Biochemist: How does a small protein grip a surface where greasy side chains and prolines lie among charged groups and loop backbone? That is the problem at this site on dTDP-4-dehydrorhamnose 3,5-epimerase.

The target sequence is: MDAEHLDSTLSGAQKDEATVTSDGARVEARIEGVIVTAPINHVDHRGRVFEIYAGPSEQWVDPLVYCYAFTVRPNQIKGWGLHLHKEDRYTLITGELLTLLYDARADSPTHGVVQKVVLTGQGSRQLLIPRGVWHLNIALGDSEVHLINHPTAVYNHDAPDRYLLPLGAPEIPVDASVYWPRQSAHPPRT

The starting 64-residue minibinder is: MKYKLTGEQMARFIEKLGAKLAEKFGDEMKKARFPESINDEKFMLSEEESAELARQVLQEDADQ

In silico complex, binder last:
């Protein structure tokens, strides 16, 4: 499929895909390279076990080189964040998280697309965020959300690959305030 | 006011953002300890400062 046919098809398909599919699932806009998935839970009477990273795969092409935990407290928002040279690879441990994604990449067939991803222990639990995609994390519910991130590069103190913008940044055309747990009359902290 | 930057405009904006962050916070950013730097909002431009960078990108296209 050449680029001209692909561009025409994507334009029409994006408009049509804003609706619910034939199986009743809501069709959400999807950003090229974003992966949303769930690990297999191994459950018995004592609890559950699931893998976070089990070696290179279609889900995790790059090796495990760095890993850390982070949290989002109730009524808190982390973002907007961007990485140019590494991908983020989230696994939800506890709680529920909304991630807003904005594709600002010039060379992306999904440039300008906003995607919403909900991570839960009962559904999608893992998220890959490609480099060049702005992201913002919102804790859902009343519990602190805990996550593991194993990005594709080690943190470099001499040249941090980390860009931050405030929640209301005018250059990101996303009204994130509609997703706060309650209507806010004040700017939320990022 | 929101700006709808094209992908090329956003790439130039991000380049300016990186330069401005290095100018304002460079020594402190290099000394910041992970994960403290992830939770430290002080390495962030204000909305007005980021808007100025976006306006510079738009002005560059108007000058062609």
């Amino acid at each position: 499929m050449d680029a001209e046919h692909l561009d025409s098809t994507l334009s029409g398909a994006q408009k049509d895909e804003a609706t619910v599919t034939s199986d009743g699932a809501r069709v959400e806009a999807r950003i090229e390279g974003v992966i949303v998935t769930a690990p297999i839970n191994h459950v018995d009477h004592r609890g559950r076990v699931f893998e976070i990273y089990a070696g290179p795969s279609e889900q995790w092409v790059d090796p495990l080189v760095y890993c850390y935990a982070f949290t989002v407290r109730p009524n808190q928002i982390k973002g907007w964040g961007l990485h140019l040279h590494k991908e983020d690879r989230y696994t939800l441990i506890t709680g529920e998280l909304l991630t807003l994604l904005y594709d600002a990449r010039a060379d992306s067939p999904t440039h300008g697309v906003v995607q919403k991803v909900v991570l839960t222990g009962q559904g999608s639990r893992q998220l890959l965020i490609p480099r060049g995609v702005w992201h913002l994390n919102i804790a859902l519910g009343d519990s602190e959300v805990h996550l593991i991130n194993h990005p594709t590069a080690v943190y470099n103190h001499d040249a941090p690959d980390r860009y931050l913008l405030p929640l209301g940044a005018p250059e990101i055309p996303v009204d994130a305030s509609v997703y706060w747990p309650r209507q806010s009359a004040h700017p939320p902290r990022t | 006011m929101k700006y709808k930057l094209t992908g090329e405009q956003m790439a130039r904006f991000i380049e300016k953002l990186g330069a401005k962050l290095a100018e304002k916070f460079g020594d402190e950013m290099k000394k910041a300890r992970f994960p403290e730097s992830i939770n430290d909002e002080k390495f962030m431009l204000s909305e007005e400062e980021s808007a100025e960078l976006a306006r510079q990108v738009l002005q560059e296209d108007a000058d062609q």

Structural biologist: Every structure and binding effect here is computed, with nothing measured. Each design is compared with the parent, the best so far, and its edits carry forward only if it improves on that parent.

Biochemist: Imagine Tyr3→Ile, in the binder's opening loop. How would affinity compare?

Structural biologist: Predicted affinity is higher, so this becomes the parent. Ile3 keeps tyrosine's backbone hydrogen bond and packing with target Pro170 but leaves Glu171, which binder Leu5, Ala51 and Ala54 now engage. The smaller side chain may let them settle there.

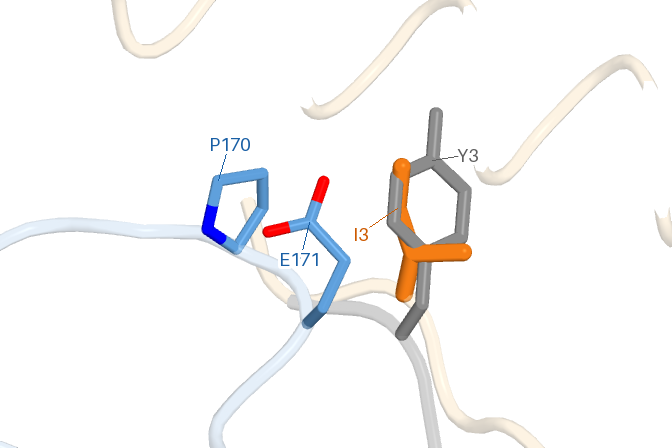
Tyr3→Ile beside target Pro170 and Glu171, with the old side chain gray, the new one orange and target residues blue. Only one of the repeated predictions is pictured each time, with dashes for its possible hydrogen bonds; the description keeps to bonds found in a majority of the models.

Biochemist: Does Phe34→Gly, in the loop between the helices, make the binder stick better?

Structural biologist: No, predicted binding stays roughly where it was. Phenylalanine rests against target Tyr68, while glycine only grazes Tyr66, Tyr155 and His157. That aromatic contact seems dispensable.

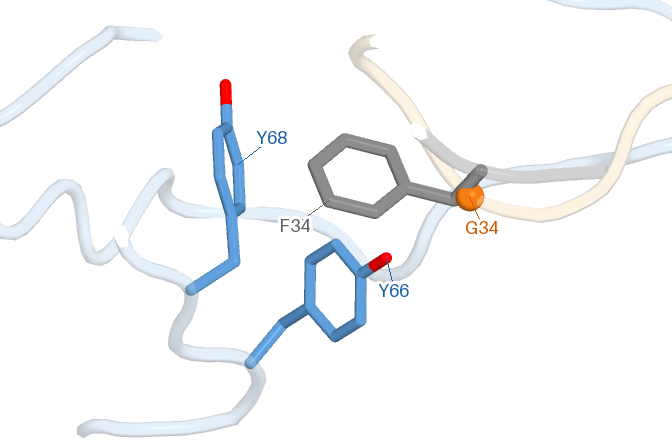
Phe34→Gly with target Tyr66 and Tyr68.

Biochemist: With Leu17→Arg in the first helix and Glu47→Gln in the second, does it hold on as well?

Structural biologist: No, it is predicted to hold far less well, and the model cannot place it reliably. In the parent, Leu17 lies against target Tyr163 and Leu165, while Glu47 meets Pro166 and hydrogen-bonds to the Gly168 backbone. Burying arginine's charge could be costly, but the edits cannot be separated.

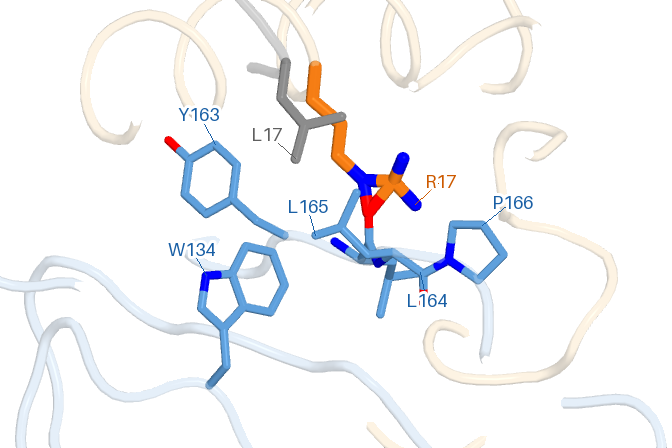
Leu17→Arg with target Trp134, Tyr163, Leu164, Leu165 and Pro166.

Biochemist: Is Met10→Trp with Ala54→Tyr, one in each helix, an upgrade?

Structural biologist: It is a predicted downgrade. Trp10 reaches beyond methionine's partner, target Ala104, to residues including Tyr102, Trp134 and Leu165, and Tyr54 adds Pro170 to its Glu171 contact. But binder Ser50 and Ala51 lose their hydrogen bonds to Glu171. The combined bulk may disturb the fit.

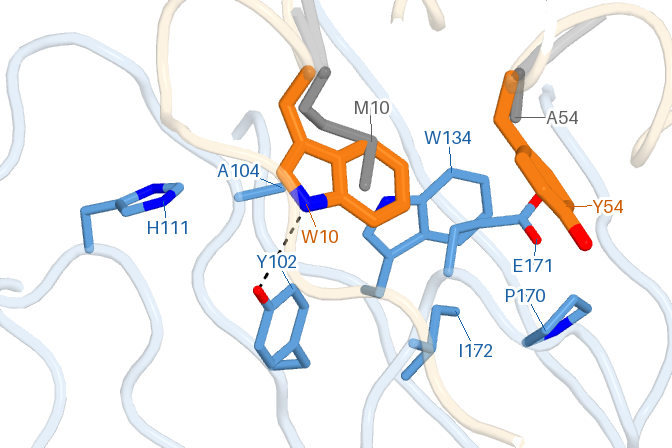
Met10→Trp and Ala54→Tyr amid target Tyr102, Ala104, Trp134, Pro170 and Glu171.

Biochemist: How does Phe13→Leu, in the first helix, fare?

Structural biologist: About equally, by prediction. Leucine keeps target Glu171 but loses Leu165, while binder Met10 gains Trp134. The Ser50 and Ala51 hydrogen bonds vanish here too, so their loss alone probably doesn't explain the previous decline.

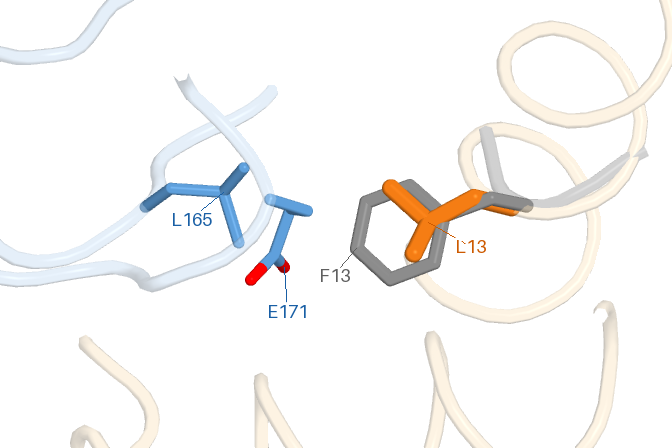
Phe13→Leu with target Leu165 and Glu171.

Biochemist: Suppose the only edit is Arg33→Glu, in the connecting loop. What happens to affinity?

Structural biologist: Computed affinity is comparable. Arginine's hydrogen bond to target His157 gives way to a glancing contact, and binder Glu36 ends up near the like-charged target Asp88. Neither appears to cost much.

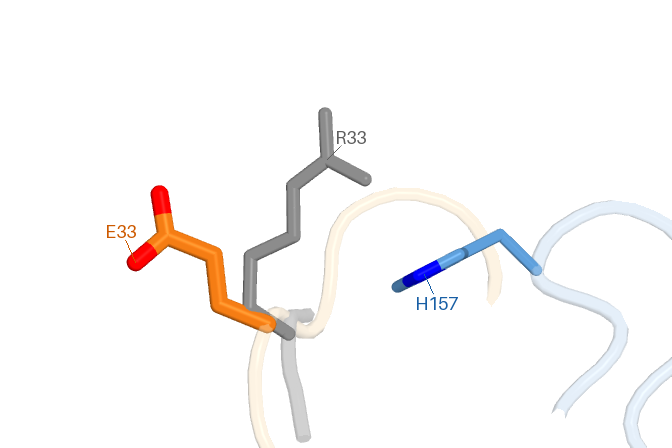
Arg33→Glu beside target His157.

Biochemist: Do Lys30→Pro, in the first helix, and Met44→Gln, in the loop, improve binding?

Structural biologist: No, predicted binding worsens. Lys30 only brushes target His157 and Asp158, and proline makes no lasting contact. Met44 covers target Leu164, Leu165 and Pro166, whereas glutamine retains just Pro166. Lost nonpolar contact or a proline-strained helix could be responsible.

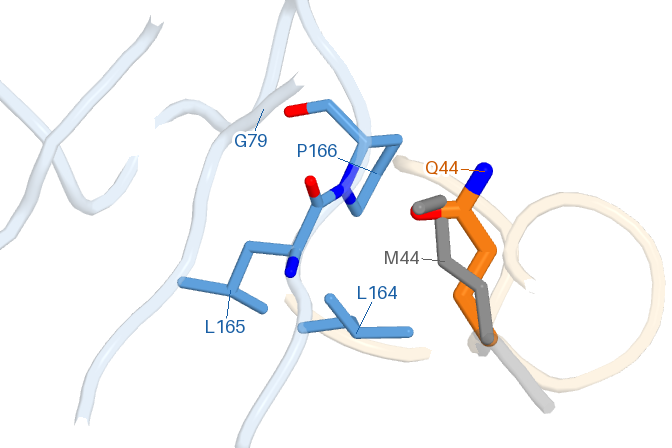
Met44→Gln with target Gly79, Leu164, Leu165 and Pro166.

Biochemist: Does the design with Phe13→Trp and Glu47→Lys keep its hold?

Structural biologist: No, its modelled hold is much weaker. Trp13 adds target Trp134 to phenylalanine's contacts, and Lys47 stays by Pro166 and Gly168 but lacks glutamate's hydrogen bond. Binder Lys2, Leu5 and Ile14 lose contacts with Ala169, Glu171 and Tyr163, respectively. Either the larger ring or the reversed charge might unsettle the interface.

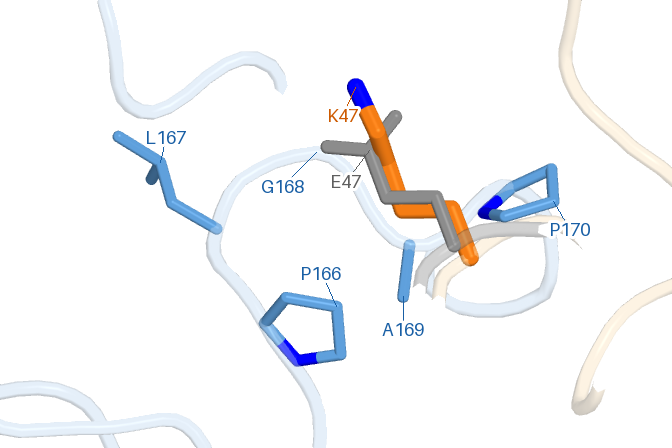
Glu47→Lys beside the target stretch from Pro166 to Pro170.

Biochemist: Would Ile14→Phe, in the first helix, with Glu36→Phe, in the loop, be an upgrade?

Structural biologist: It is a large predicted downgrade, with no dependable bound arrangement. Ile14 nestles among target Leu82, Leu84 and Tyr163, while Glu36 scarcely reaches Arg162. I suspect a rigid ring overfills isoleucine's space, though neither edit is isolated.

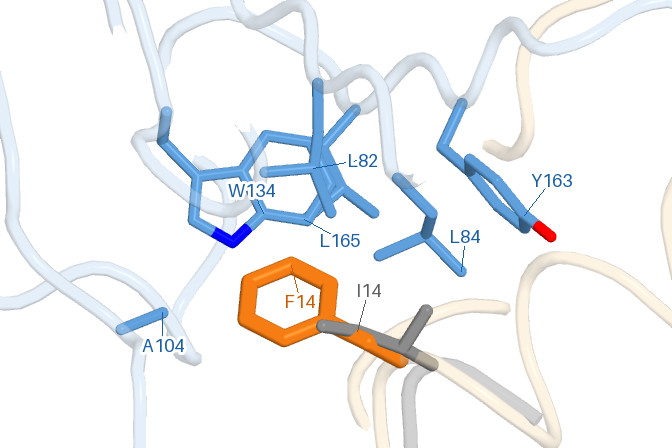
Ile14→Phe, with the variant laid onto the earlier design's pose, among target Leu82, Leu84, Tyr163 and Leu165.

Biochemist: How does Arg33→Ile compare with the parent?

Structural biologist: It is expected to fare about equally. Isoleucine cannot make arginine's hydrogen bond and just skims target His157, while binder Lys30 gains contact with Asp158. Positive, negative and nonpolar side chains all seem acceptable here.

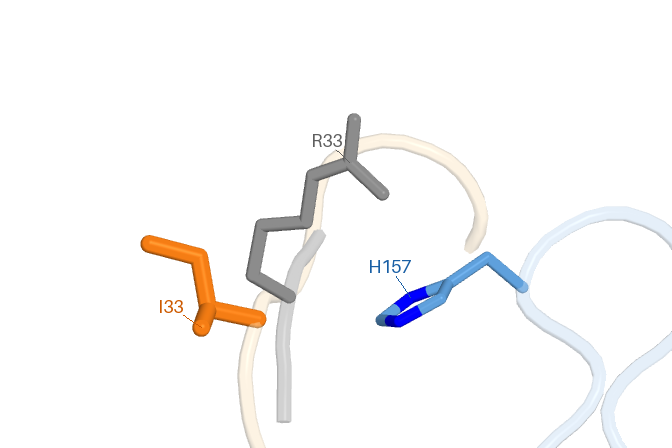
Arg33→Ile beside target His157.

Biochemist: Picture Glu47→Asp alone. Where does affinity go?

Structural biologist: Predicted affinity is lower. Aspartate touches target Pro170 but gives up Pro166 and Gly168, including the hydrogen bond, and a new bond from binder Asn39 to Arg162 doesn't compensate. The charge is unchanged, so the shorter side chain's fit is the likelier problem.

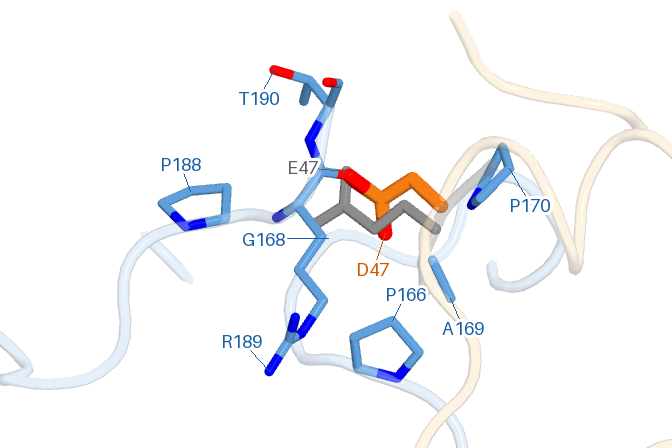
Glu47→Asp with target Pro166, Gly168, Ala169 and Pro170.

Biochemist: Do Met10→Ala and Ala54→Gly make it stick better?

Structural biologist: No, computed binding stays about level. Ala10 has only faint contact with target Ala104 and His111, and Gly54 exchanges packing against Glu171 for a backbone hydrogen bond. Shrinking this pair appears easier to accommodate than enlarging it.

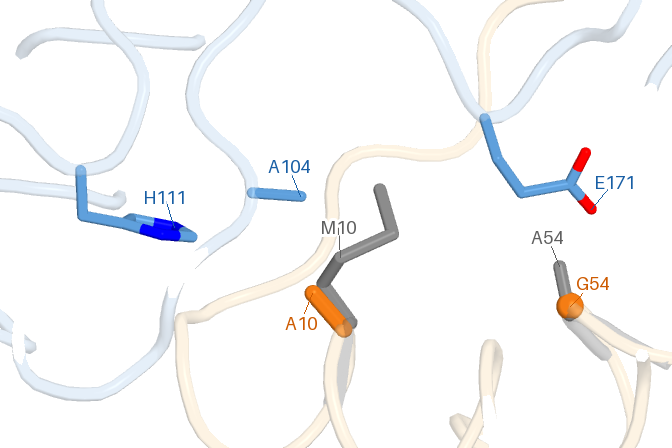
Met10→Ala and Ala54→Gly, with the old binder laid onto the new pose, near target Ala104, His111 and Glu171.

Biochemist: With Met44→Lys and, in the second helix, Ala51→Met, does it still hold?

Structural biologist: Just as well, the model predicts. Lys44 loses target Pro166 but keeps Leu164 and Leu165 and hydrogen-bonds to the Gly79 backbone. Met51 retains the backbone bond to Glu171 and adds Pro170. Lysine's long hydrocarbon stem may stand in for methionine better than glutamine can, though both come with another edit.

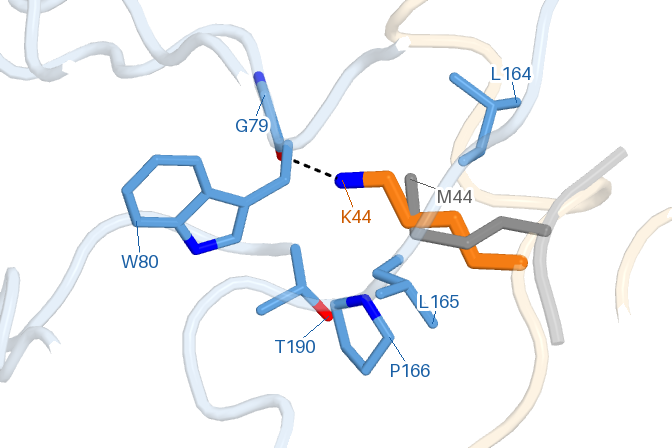
Met44→Lys with target Gly79, Leu164, Leu165 and Pro166.

Biochemist: Is Leu17→Tyr an upgrade?

Structural biologist: No, a predicted downgrade. Tyrosine keeps target Leu165 and hydrogen-bonds to the Leu164 backbone, but loses Tyr163. Binder Leu5 also leaves Glu171, and Glu47 loses its bond to Gly168. Together with the arginine design, this suggests the position prefers something compact and nonpolar.

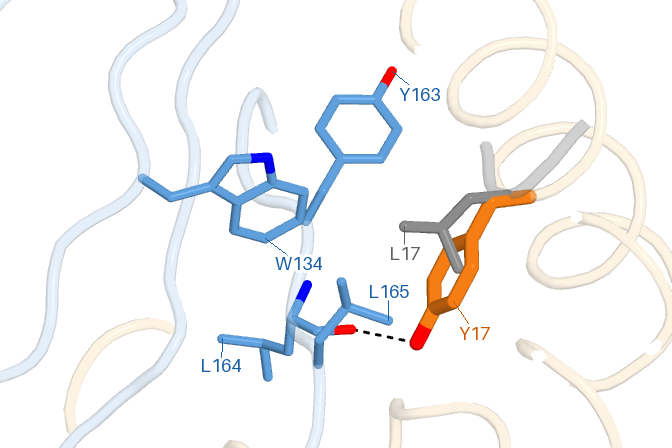
Leu17→Tyr with target Trp134, Tyr163, Leu164 and Leu165.

Biochemist: How does Phe34→Leu with Glu47→Pro fare?

Structural biologist: Better, by prediction, and it becomes the parent. Leu34 leaves target Tyr68 and merely brushes Tyr155. Pro47 preserves contact with Pro166 and Gly168 without glutamate's hydrogen bond, and binder Glu41 gains Arg189. Proline often suits the start of a helix and may steady this one, but neither edit alone can be credited.

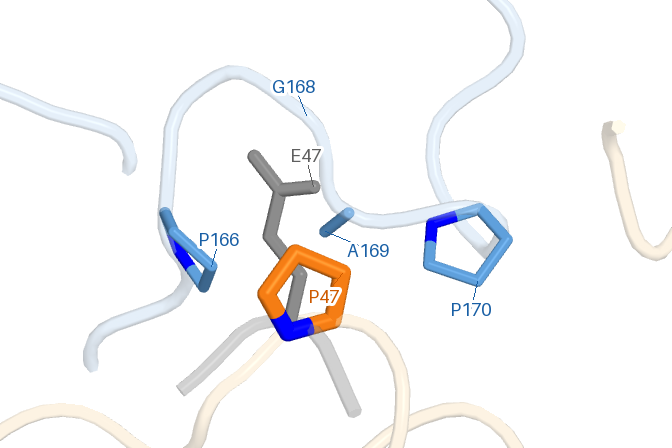
Glu47→Pro with target Pro166, Gly168, Ala169 and Pro170.

Biochemist: Imagine that parent with Leu21→Arg, in the first helix, and Ala54→Ser. How does affinity compare?

Structural biologist: Predicted affinity is roughly unchanged. Leu21 hardly reaches target Tyr163 and Leu164, whereas arginine lies against Leu164 and hydrogen-bonds to the Arg162 backbone. Ser54 adds a hydrogen bond to Glu171. Binder Pro35, however, loses Tyr66, Tyr68 and Tyr155, perhaps cancelling those gains.

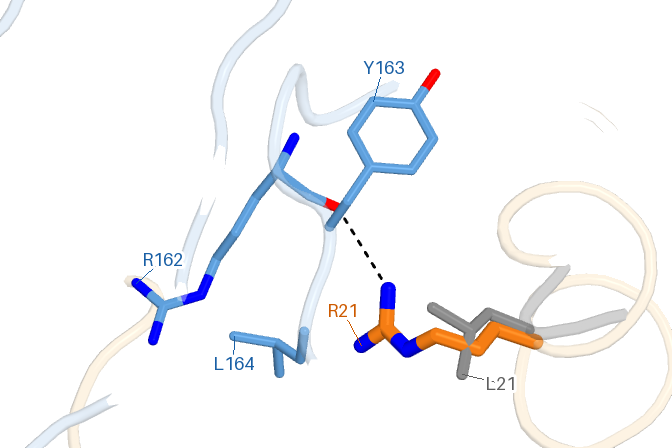
Leu21→Arg with target Arg162, Tyr163 and Leu164.

Biochemist: Does Leu21→Arg paired with Arg33→Pro improve binding?

Structural biologist: No, modelled binding stays about the same. Arg21 makes the same contacts again, while Pro33 gives up the hydrogen bond to target His157. Binder Asp40 gains a salt bridge with Arg162, but Ile38 loses that residue and Glu41 loses Arg189. The contacts seem to be traded without net benefit.

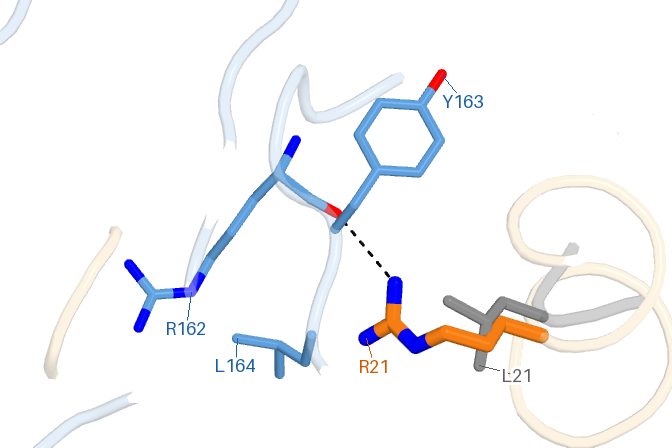
Leu21→Arg, from the design that also carries Arg33→Pro, with target Arg162, Tyr163 and Leu164.

Biochemist: Which design is best overall?

Structural biologist: The one carrying Tyr3→Ile, Phe34→Leu and Glu47→Pro. It is predicted to bind far better than the start, with a confidently modelled interface.

Its sequence is: MKIKLTGEQMARFIEKLGAKLAEKFGDEMKKARLPESINDEKFMLSPEESAELARQVLQEDADQ

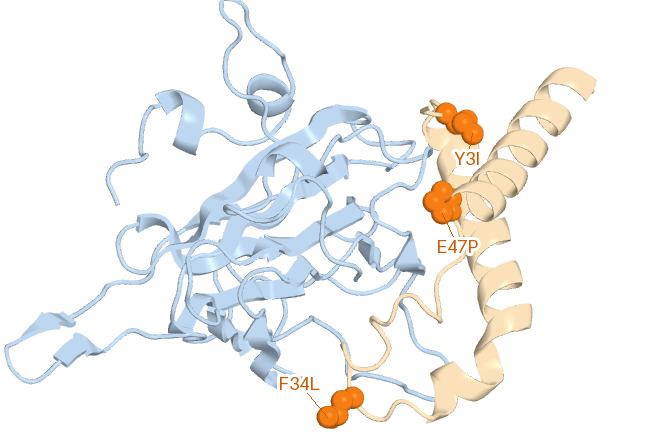
The whole final complex, with the target pale blue, the binder pale orange and the side chains that differ from the start as orange spheres.

Biochemist: So what does this target want from a binder?

Structural biologist: The predictions favor moderately sized nonpolar side chains along the first helix: binder Ile14 against target Leu82, Leu84 and Tyr163, Leu17 against Trp134 and Leu165, and phenylalanine or leucine at position 13. Position 44 seems to need a long side chain over target Leu164 and Leu165.

They also favor a close fit around the target loop from Pro166 to Glu171. Binder Lys2 hydrogen-bonds to its backbone, Ile3 meets Pro170, Pro47 sits against Pro166 and Gly168, and Leu5, Ser50, Ala51 and Ala54 gather around Glu171. Binder Pro35 and Glu36 meet target Tyr68 and its neighbors, and Glu41 forms a salt bridge with Arg189, while positions 21, 33 and 34 look permissive.

The clearest things to avoid are tyrosine at 17 and aspartate at 47. Arginine at 17, larger aromatics at 10, 13, 14 or 54, and lysine or glutamine at 47 are suspect, though they appear only in paired edits, as do proline at 30, phenylalanine at 36 and glutamine at 44. In these predictions, extra bulk or an added hydrogen bond is no guarantee of tighter binding.